# Side-chain changes in a nanobody designed against FapA

The target was the FruA-associating protein FapA from Cystobacterineae.

Target sequence: MNQVEPTPQVAGWLRMRASQWLTTAQKDFNAALFARDGSEASFDRYADARSELDSAEAWALRVSEFLAHVR

Starting nanobody, numbered sequentially along the chain: EVQLVESGGRLVRTGGSLRLSCAASGSTSSLILMGWFRQAPGKEREVVALIDLREDDTWHADFVKGRFTISRDNAKNTVYLQMNSLKPEDTAVYYCAASSRNSIFSYWGQGTQVTVSS

In silico complex, binder last:
């Protein structure tokens, strides 16, 4: 049985890490969106920022689901 | 798929030091979080330390604070647990675990035994 029950400290740390990643990814995406200038470099920065935001959102969802099942 | 292999567990005397290693292989670019857990006989598995692989932010349980330190190798997906001032109460099987974007603590090593004698 590999059940892991997080303590409140672990749960708080997980939430904080997910929230900080999401906040940074949202800021970076907005910055990349507004910095578009038609160059290939600006498109690459925008695509990378979008991918990072998607990853942060997915992780935040996994953390939320994990903590919702804690007894 | 990710495989985790722990190493470094052995018998040490009270007050001694030991460093555990966990090497991750396979689809390691998907890993977000790694950590060390331990389980003593007759007890539930408990979290010892965690590291966020994006920012190297760490968390340590209160019962090991100041004595154990989680860290990782910059060039590889290997994490370490430096264990100082060991006590008999630290005797346990130590497990490495990892989380990916799609799952939390879904990857586990086989464990490494640490025994602290008085």
């Amino acid at each position: 049985m590999n059940q892991v029950e997080p303590t409140p400290q672990v749960a708080g740390w997980l939430r904080m890490r997910a929230s900080q990643w999401l906040t940074t990814a949202q800021k970076d995406f907005n910055a990349a969106l507004f910095a578009r200038d038609g160059s290939e470099a600006s498109f690459d920065r925008y695509a990378d920022a979008r991918s990072e935001l998607d990853s942060a959102e997915a992780w935040a969802l996994r953390v939320s689901e994990f903590l919702a099942h804690v007894r | 798929e990710v495989q985790l292999v722990e190493s470094g567990g052995r018998l040490v005397r009270t007050g001694g030091s030991l460093r555990l290693s966990c090497a991750a292989s396979g689809s390691t670019s998907s890993l977000i979080l790694m950590g060390w857990f331990r389980q003593a006989p007759g007890k539930e598995r408990e979290v010892v330390a965690l590291i966020d692989l994006r920012e190297d932010d760490t968390w340590h349980a209160d019962f090991v604070k100041g004595r154990f330190t989680i860290s990782r190798d910059n060039a590889k997906n290997t994490v370490y647990l430096q264990m100082n001032s060991l006590k008999p109460e630290d005797t346990a099987v130590y497990y490495c675990a990892a989380s990916s974007r799609n799952s939390i603590f879904s990857y586990w090593g086989q464990g490494t035994q640490v025994t602290v004698s008085s």

All structures and effects described here were computed, and none was measured experimentally.

## 1. Ile32Val

The first design shortened Ile32 in the binder's CDR1, which rested against target Trp21 and Trp59. Predicted recognition was about equal to that of the parent sequence (the best design so far), which was retained. Valine reached both tryptophans, suggesting that isoleucine's extra carbon was dispensable.

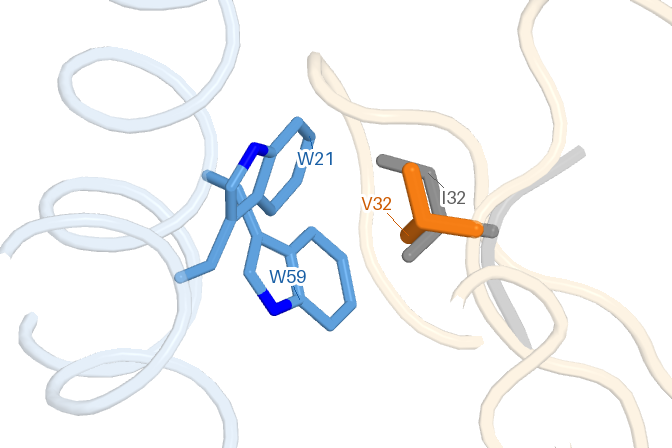
Ile32Val, with the old side chain in gray, the new one in orange, and target Trp21 and Trp59 in blue. In every panel, a dashed line is a polar contact in that particular model; only those that persist from model to model count as bonds in the text.

## 2. Arg101Pro

Proline replaced Arg101 in the binder's CDR3, which lay against target Ser55 and Ala58 and hydrogen-bonded to the serine. The change was predicted to improve binding and was carried forward. Pro101 contacted target Trp21 and Ser55, and its backbone hydrogen-bonded to that of target Trp59. The compact, rigid ring may have seated the loop better against this helical surface.

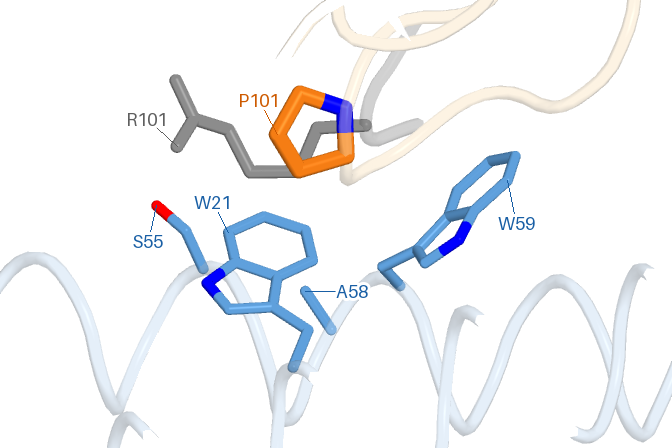
Arg101Pro with target Trp21, Ser55, Ala58 and Trp59.

## 3. Ser100Trp

Binder Ser100, which only grazed target Trp59, became tryptophan. In the model, this variant seemed to bind less strongly than the parent sequence, and it was discarded. Trp100 remained peripheral, while binder Pro101 lost its packing against target Trp21 and Ser55 and binder Arg45 reached target Val4. The bulky ring possibly disturbed the loop without finding a surface to cover.

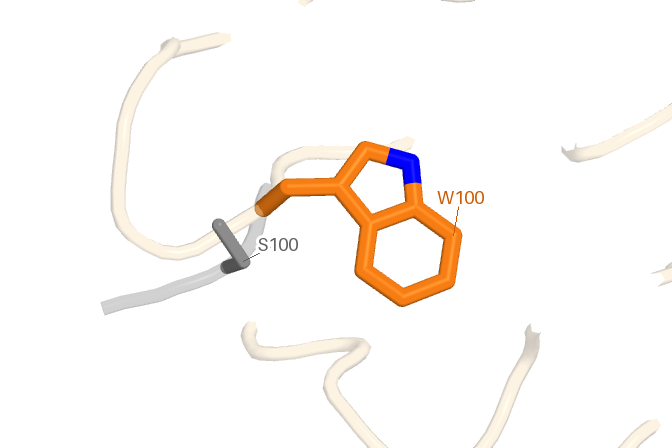
Ser100Trp, with no target residue near enough to be drawn.

## 4. Ser100Gly

The same serine, at the fringe of target Trp59, was changed to glycine. The computed comparison found the design roughly equivalent to the parent sequence, so serine stayed. Gly100 was equally peripheral, and binder Pro101 lost its packing and backbone hydrogen bond without evident cost. Lost proline contacts alone were therefore unlikely to explain the tryptophan result.

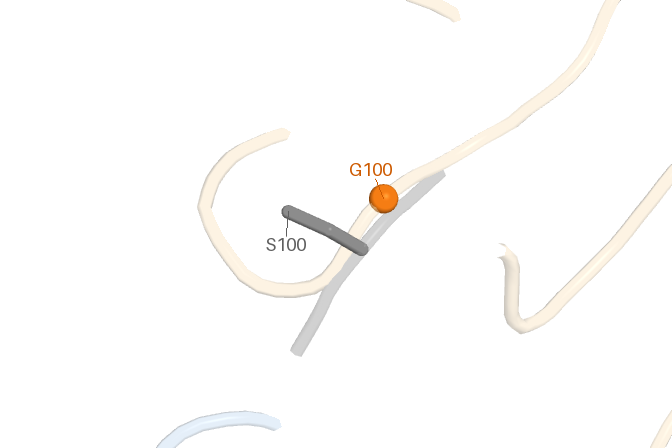
Ser100Gly, with no target residue within drawing distance.

## 5. Pro101Phe

Phenylalanine replaced binder Pro101, which touched target Trp21 and Ser55 and bonded to the Trp59 backbone. Binding was predicted to weaken, and proline was kept. All those contacts persisted, binder Glu55 gained a salt bridge to target Arg17, and binder Ile104 reached target Leu14. The contacts did not explain the decline, which may have reflected added bulk or lost rigidity.

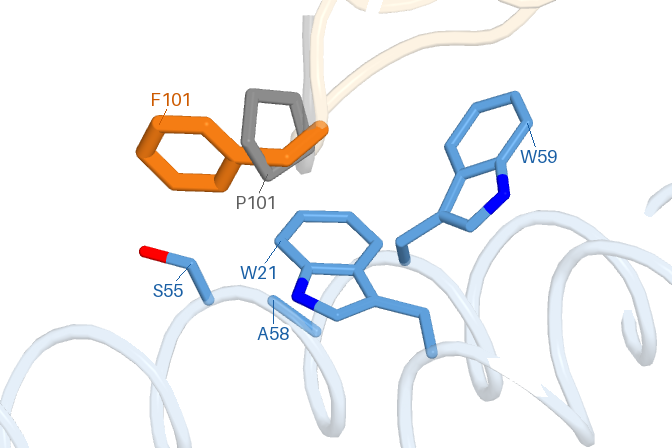
Pro101Phe with target Trp21, Ser55, Ala58 and Trp59.

## 6. Asp52Val

Asp52 in the binder's CDR2 lay against target Trp13 and formed a salt bridge with target Arg17. With valine in its place, the modelled binder underperformed the parent sequence and was set aside. Val52 touched both residues but could not pair with the arginine's charge, a likely cause of the decline. Binder Asp57 also lost its hydrogen bond to target Trp13, and binder Pro101 its contact with target Trp21.

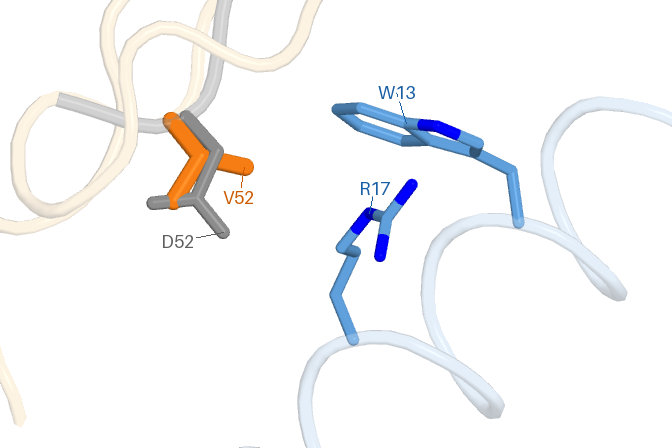
Asp52Val beside target Trp13 and Arg17.

## 7. Ile104Asn

Asparagine replaced Ile104 in the binder's CDR3, which covered a hydrophobic patch of target Trp59, Val63 and Phe66. Predicted recognition was poorer than in the parent sequence, and isoleucine stayed. Asn104 left the patch for target Arg62, hydrogen-bonding to its backbone, while binder Leu33 and Ser99 lost their packing against target Trp59. The polar bond apparently could not make up for the lost nonpolar burial.

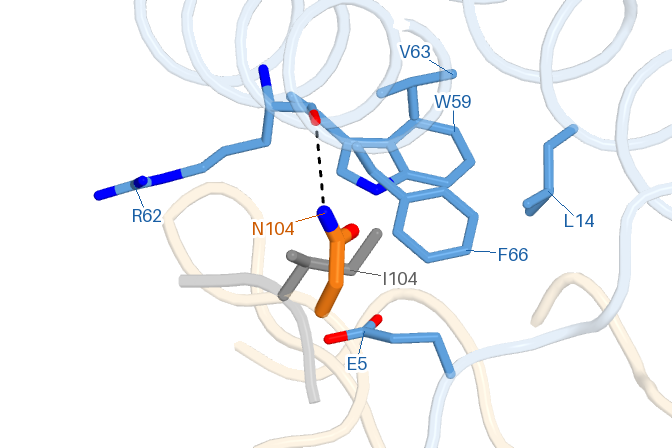
Ile104Asn among target residues including Trp59, Arg62, Val63 and Phe66.

## 8. Ser103Trp

Binder Ser103, in marginal contact with target Trp59 and Arg62, became tryptophan. According to the prediction, this probably impaired binding, and the change was dropped. Trp103 merely brushed target Arg62, and the contacts offered no clear reason for the penalty.

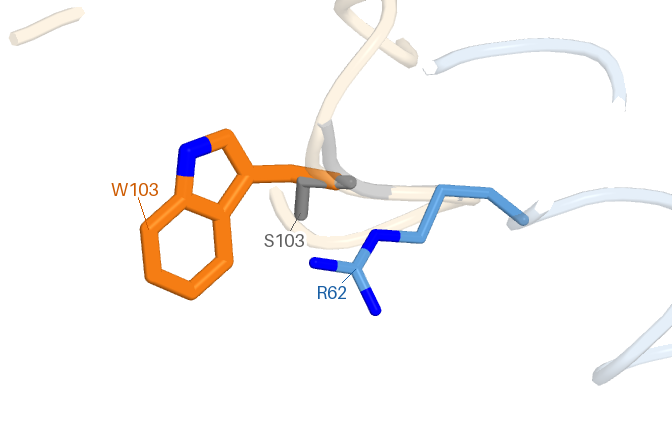
Ser103Trp beside target Arg62.

## 9. Ile104Pro

This design substituted proline for binder Ile104, which sat on target Trp59, Val63 and Phe66. The modelled variant appeared to bind less strongly than the parent sequence and was not retained. Pro104 kept both aromatic partners but exchanged target Val63 for Arg62. Its short ring may have filled the patch incompletely or strained the loop.

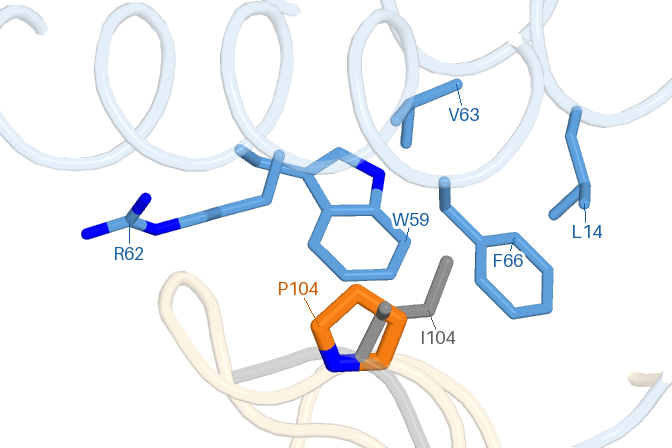
Ile104Pro with target Leu14, Trp59, Arg62, Val63 and Phe66.

## 10. Asn102Gln

Binder Asn102, which scarcely reached target Ala58 and Arg62, was lengthened to glutamine. Set against the parent sequence, the design was computed to be about equivalent, and asparagine remained. Gln102 made the same glancing contacts, suggesting that neither amide contributed much.

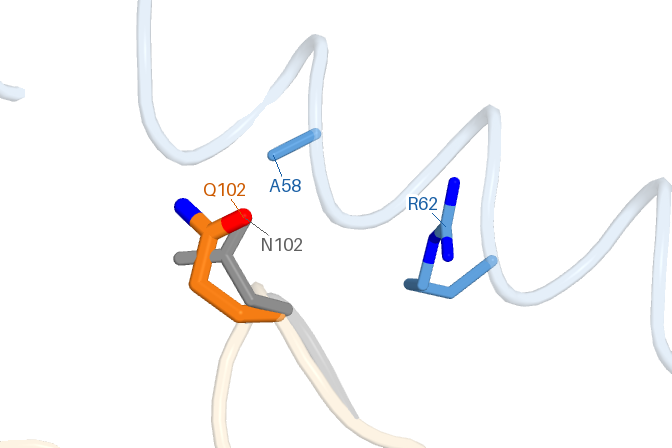
Asn102Gln near target Ala58 and Arg62.

## 11. Phe105Leu

Leucine replaced Phe105 in the binder's CDR3, which leaned on target Phe66. The prediction was for improved binding, and the change joined Arg101Pro in the parent sequence. Leu105 had the same partner, so the contacts alone did not account for the gain. A smaller aliphatic side chain may have fitted more easily against the target's ring.

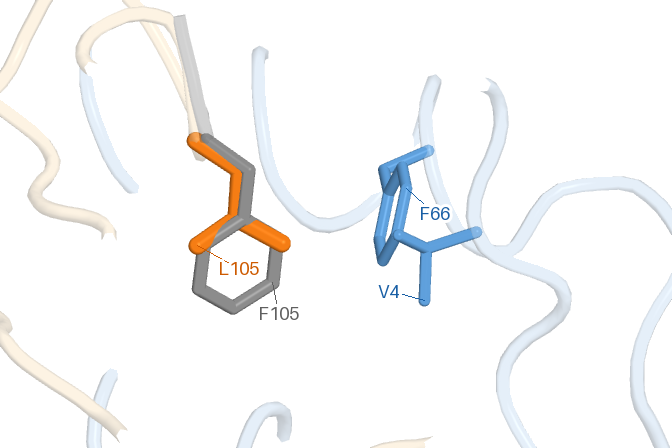
Phe105Leu with target Val4 and Phe66.

## 12. Ile104Val

Binder Ile104, still against target Trp59, Val63 and Phe66, was shortened to valine. With this change, the binder was predicted to underperform the parent sequence, which was kept. Val104 preserved those partners and added target Arg62, which also gained a backbone-mediated hydrogen bond with binder Asn102. The smaller side chain perhaps buried less surface despite having more neighbours.

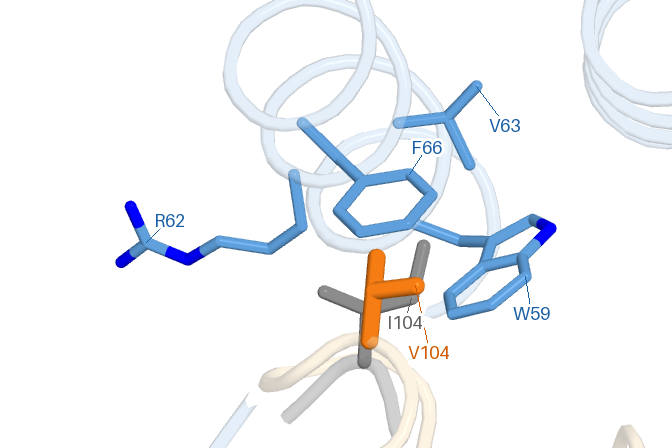
Ile104Val with target Trp59, Arg62, Val63 and Phe66.

## 13. Arg54Asn

Asparagine replaced Arg54 in the binder's CDR2, which lay on target Trp21 and formed a salt bridge with target Glu52. Predicted recognition was far poorer than in the parent sequence, and arginine was retained. Asn54 lost the salt bridge and hardly reached the tryptophan, so both length and positive charge probably mattered. Elsewhere, binder Ile104 lost target Val63, while binder Asn102 gained a backbone-mediated hydrogen bond with target Arg62.

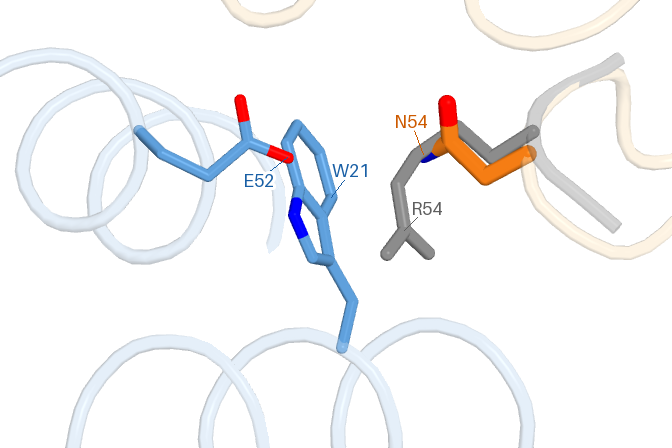
Arg54Asn beside target Trp21 and Glu52.

## 14. Ile104Tyr

Tyrosine took the place of binder Ile104 over target Trp59, Val63 and Phe66. The change was computed to impair binding and was not adopted. Tyr104 held both aromatic partners but traded target Val63 for Leu14. Binder Leu50 and Asp52 gained packing against target Val10 and Arg17, respectively, and the binder's own Trp59 lost target Gln9. These scattered shifts suggested that the large ring forced the interface to readjust.

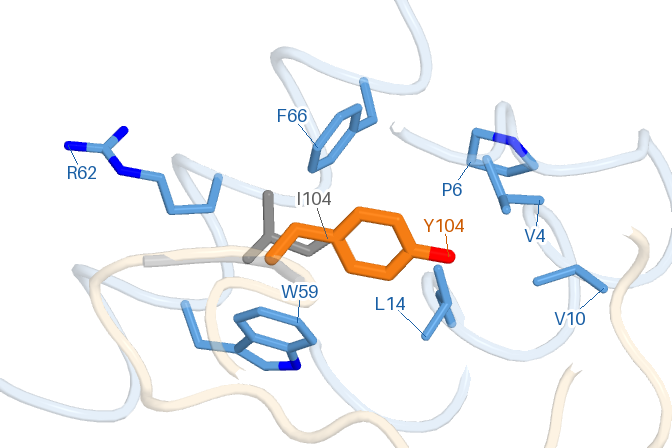
Ile104Tyr among target residues including Val10, Leu14, Trp59 and Phe66.

## 15. Ile104Met

Binder Ile104, in contact with target Trp59, Val63 and Phe66, became methionine. In the model, this variant seemed to bind more strongly than the parent sequence, which it replaced. Met104 covered the whole patch and added target Arg62. Because valine had touched the same residues, the benefit more plausibly arose from how closely a long, flexible, unbranched side chain fitted among them.

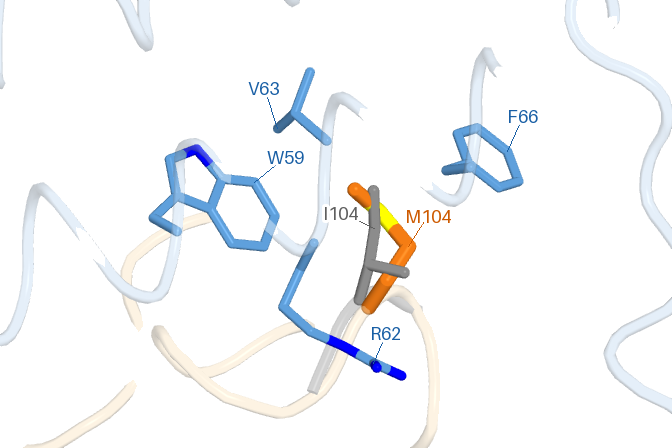
Ile104Met with target Trp59, Arg62, Val63 and Phe66.

## 16. Asn102Tyr

Tyrosine replaced binder Asn102 at the edge of target Ala58 and Arg62. The computed comparison showed little difference from the parent sequence, and the change was not kept. Tyr102 settled against target Ala58, while binder Trp108 lost contact with target Met1. These effects may have cancelled, or both may have been minor.

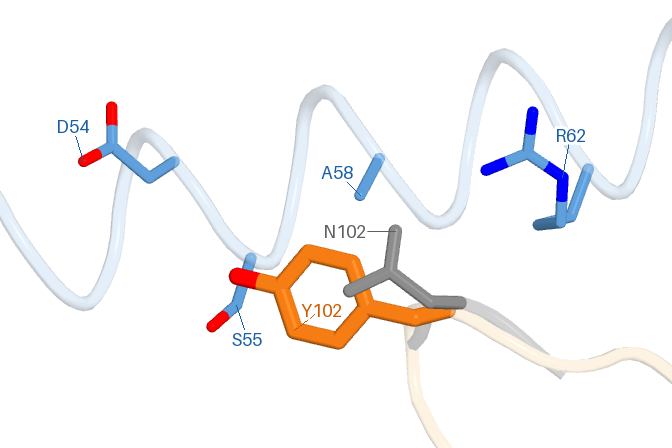
Asn102Tyr with target Asp54, Ser55, Ala58 and Arg62.

## 17. Pro101His

Histidine replaced binder Pro101, which met target Trp21, Ser55 and the Trp59 backbone. The prediction was for weakened binding, so proline stayed. His101 kept the serine contact and backbone bond but lost target Trp21, and binder Met104 lost target Arg62. As with phenylalanine, a larger ring on a less constrained backbone seemed to suit this site less well.

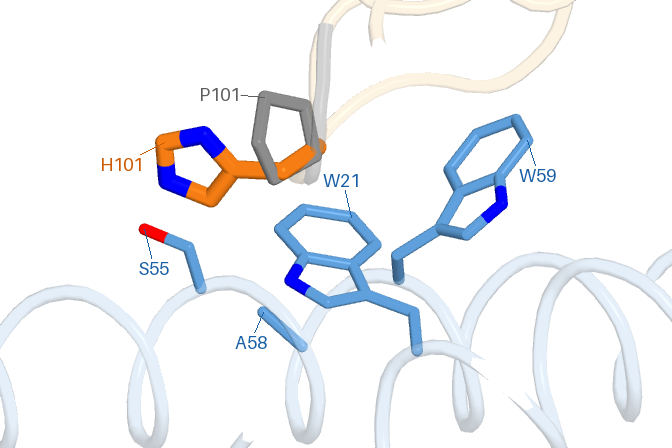
Pro101His with target Trp21, Ser55, Ala58 and Trp59.

## The resulting design and the preferences of FapA

The best design combined Arg101Pro, Ile104Met and Phe105Leu, all in CDR3. It was predicted to bind far better than the starting nanobody, and its interface was modelled with confidence.

Final sequence: EVQLVESGGRLVRTGGSLRLSCAASGSTSSLILMGWFRQAPGKEREVVALIDLREDDTWHADFVKGRFTISRDNAKNTVYLQMNSLKPEDTAVYYCAASSPNSMLSYWGQGTQVTVSS

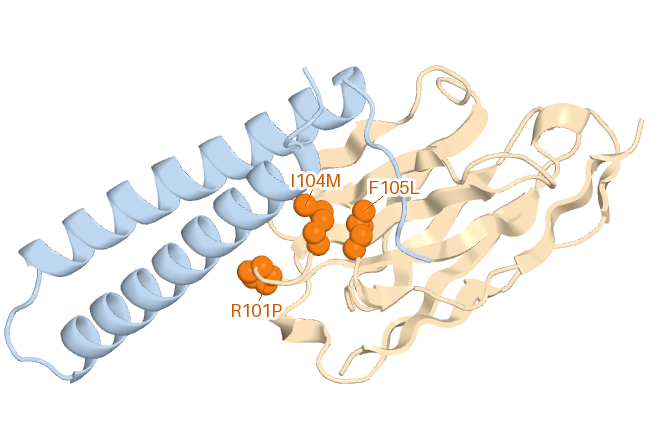
The final complex, with the target in pale blue, the binder in pale orange and the side chains that differ from the start as orange spheres.

The modelled interface combined aromatic packing with charge pairing. Binder Ile32, Leu33, Leu50, Trp59 and Ser99 covered the target's tryptophans, while framework Phe37, Arg45 and Trp108 met target Val4. Of these positions only 32 was varied, and it tolerated valine. In CDR2, the predictions favored a long, positive arginine at 54 for target Trp21 and Glu52, and an acidic residue at 52 to pair with target Arg17 alongside binder Asp57.

In CDR3, they favored compact, rigid proline at 101, flexible, nonpolar methionine at 104 against target Trp59, Arg62, Val63 and Phe66, and leucine at 105 against target Phe66. Binder position 102 tolerated glutamine and tyrosine without benefit. The predictions argued against neutral replacements at binder positions 52 and especially 54, tryptophan at the peripheral positions 100 and 103, aromatic rings at 101, and short, polar or bulky aromatic side chains at 104.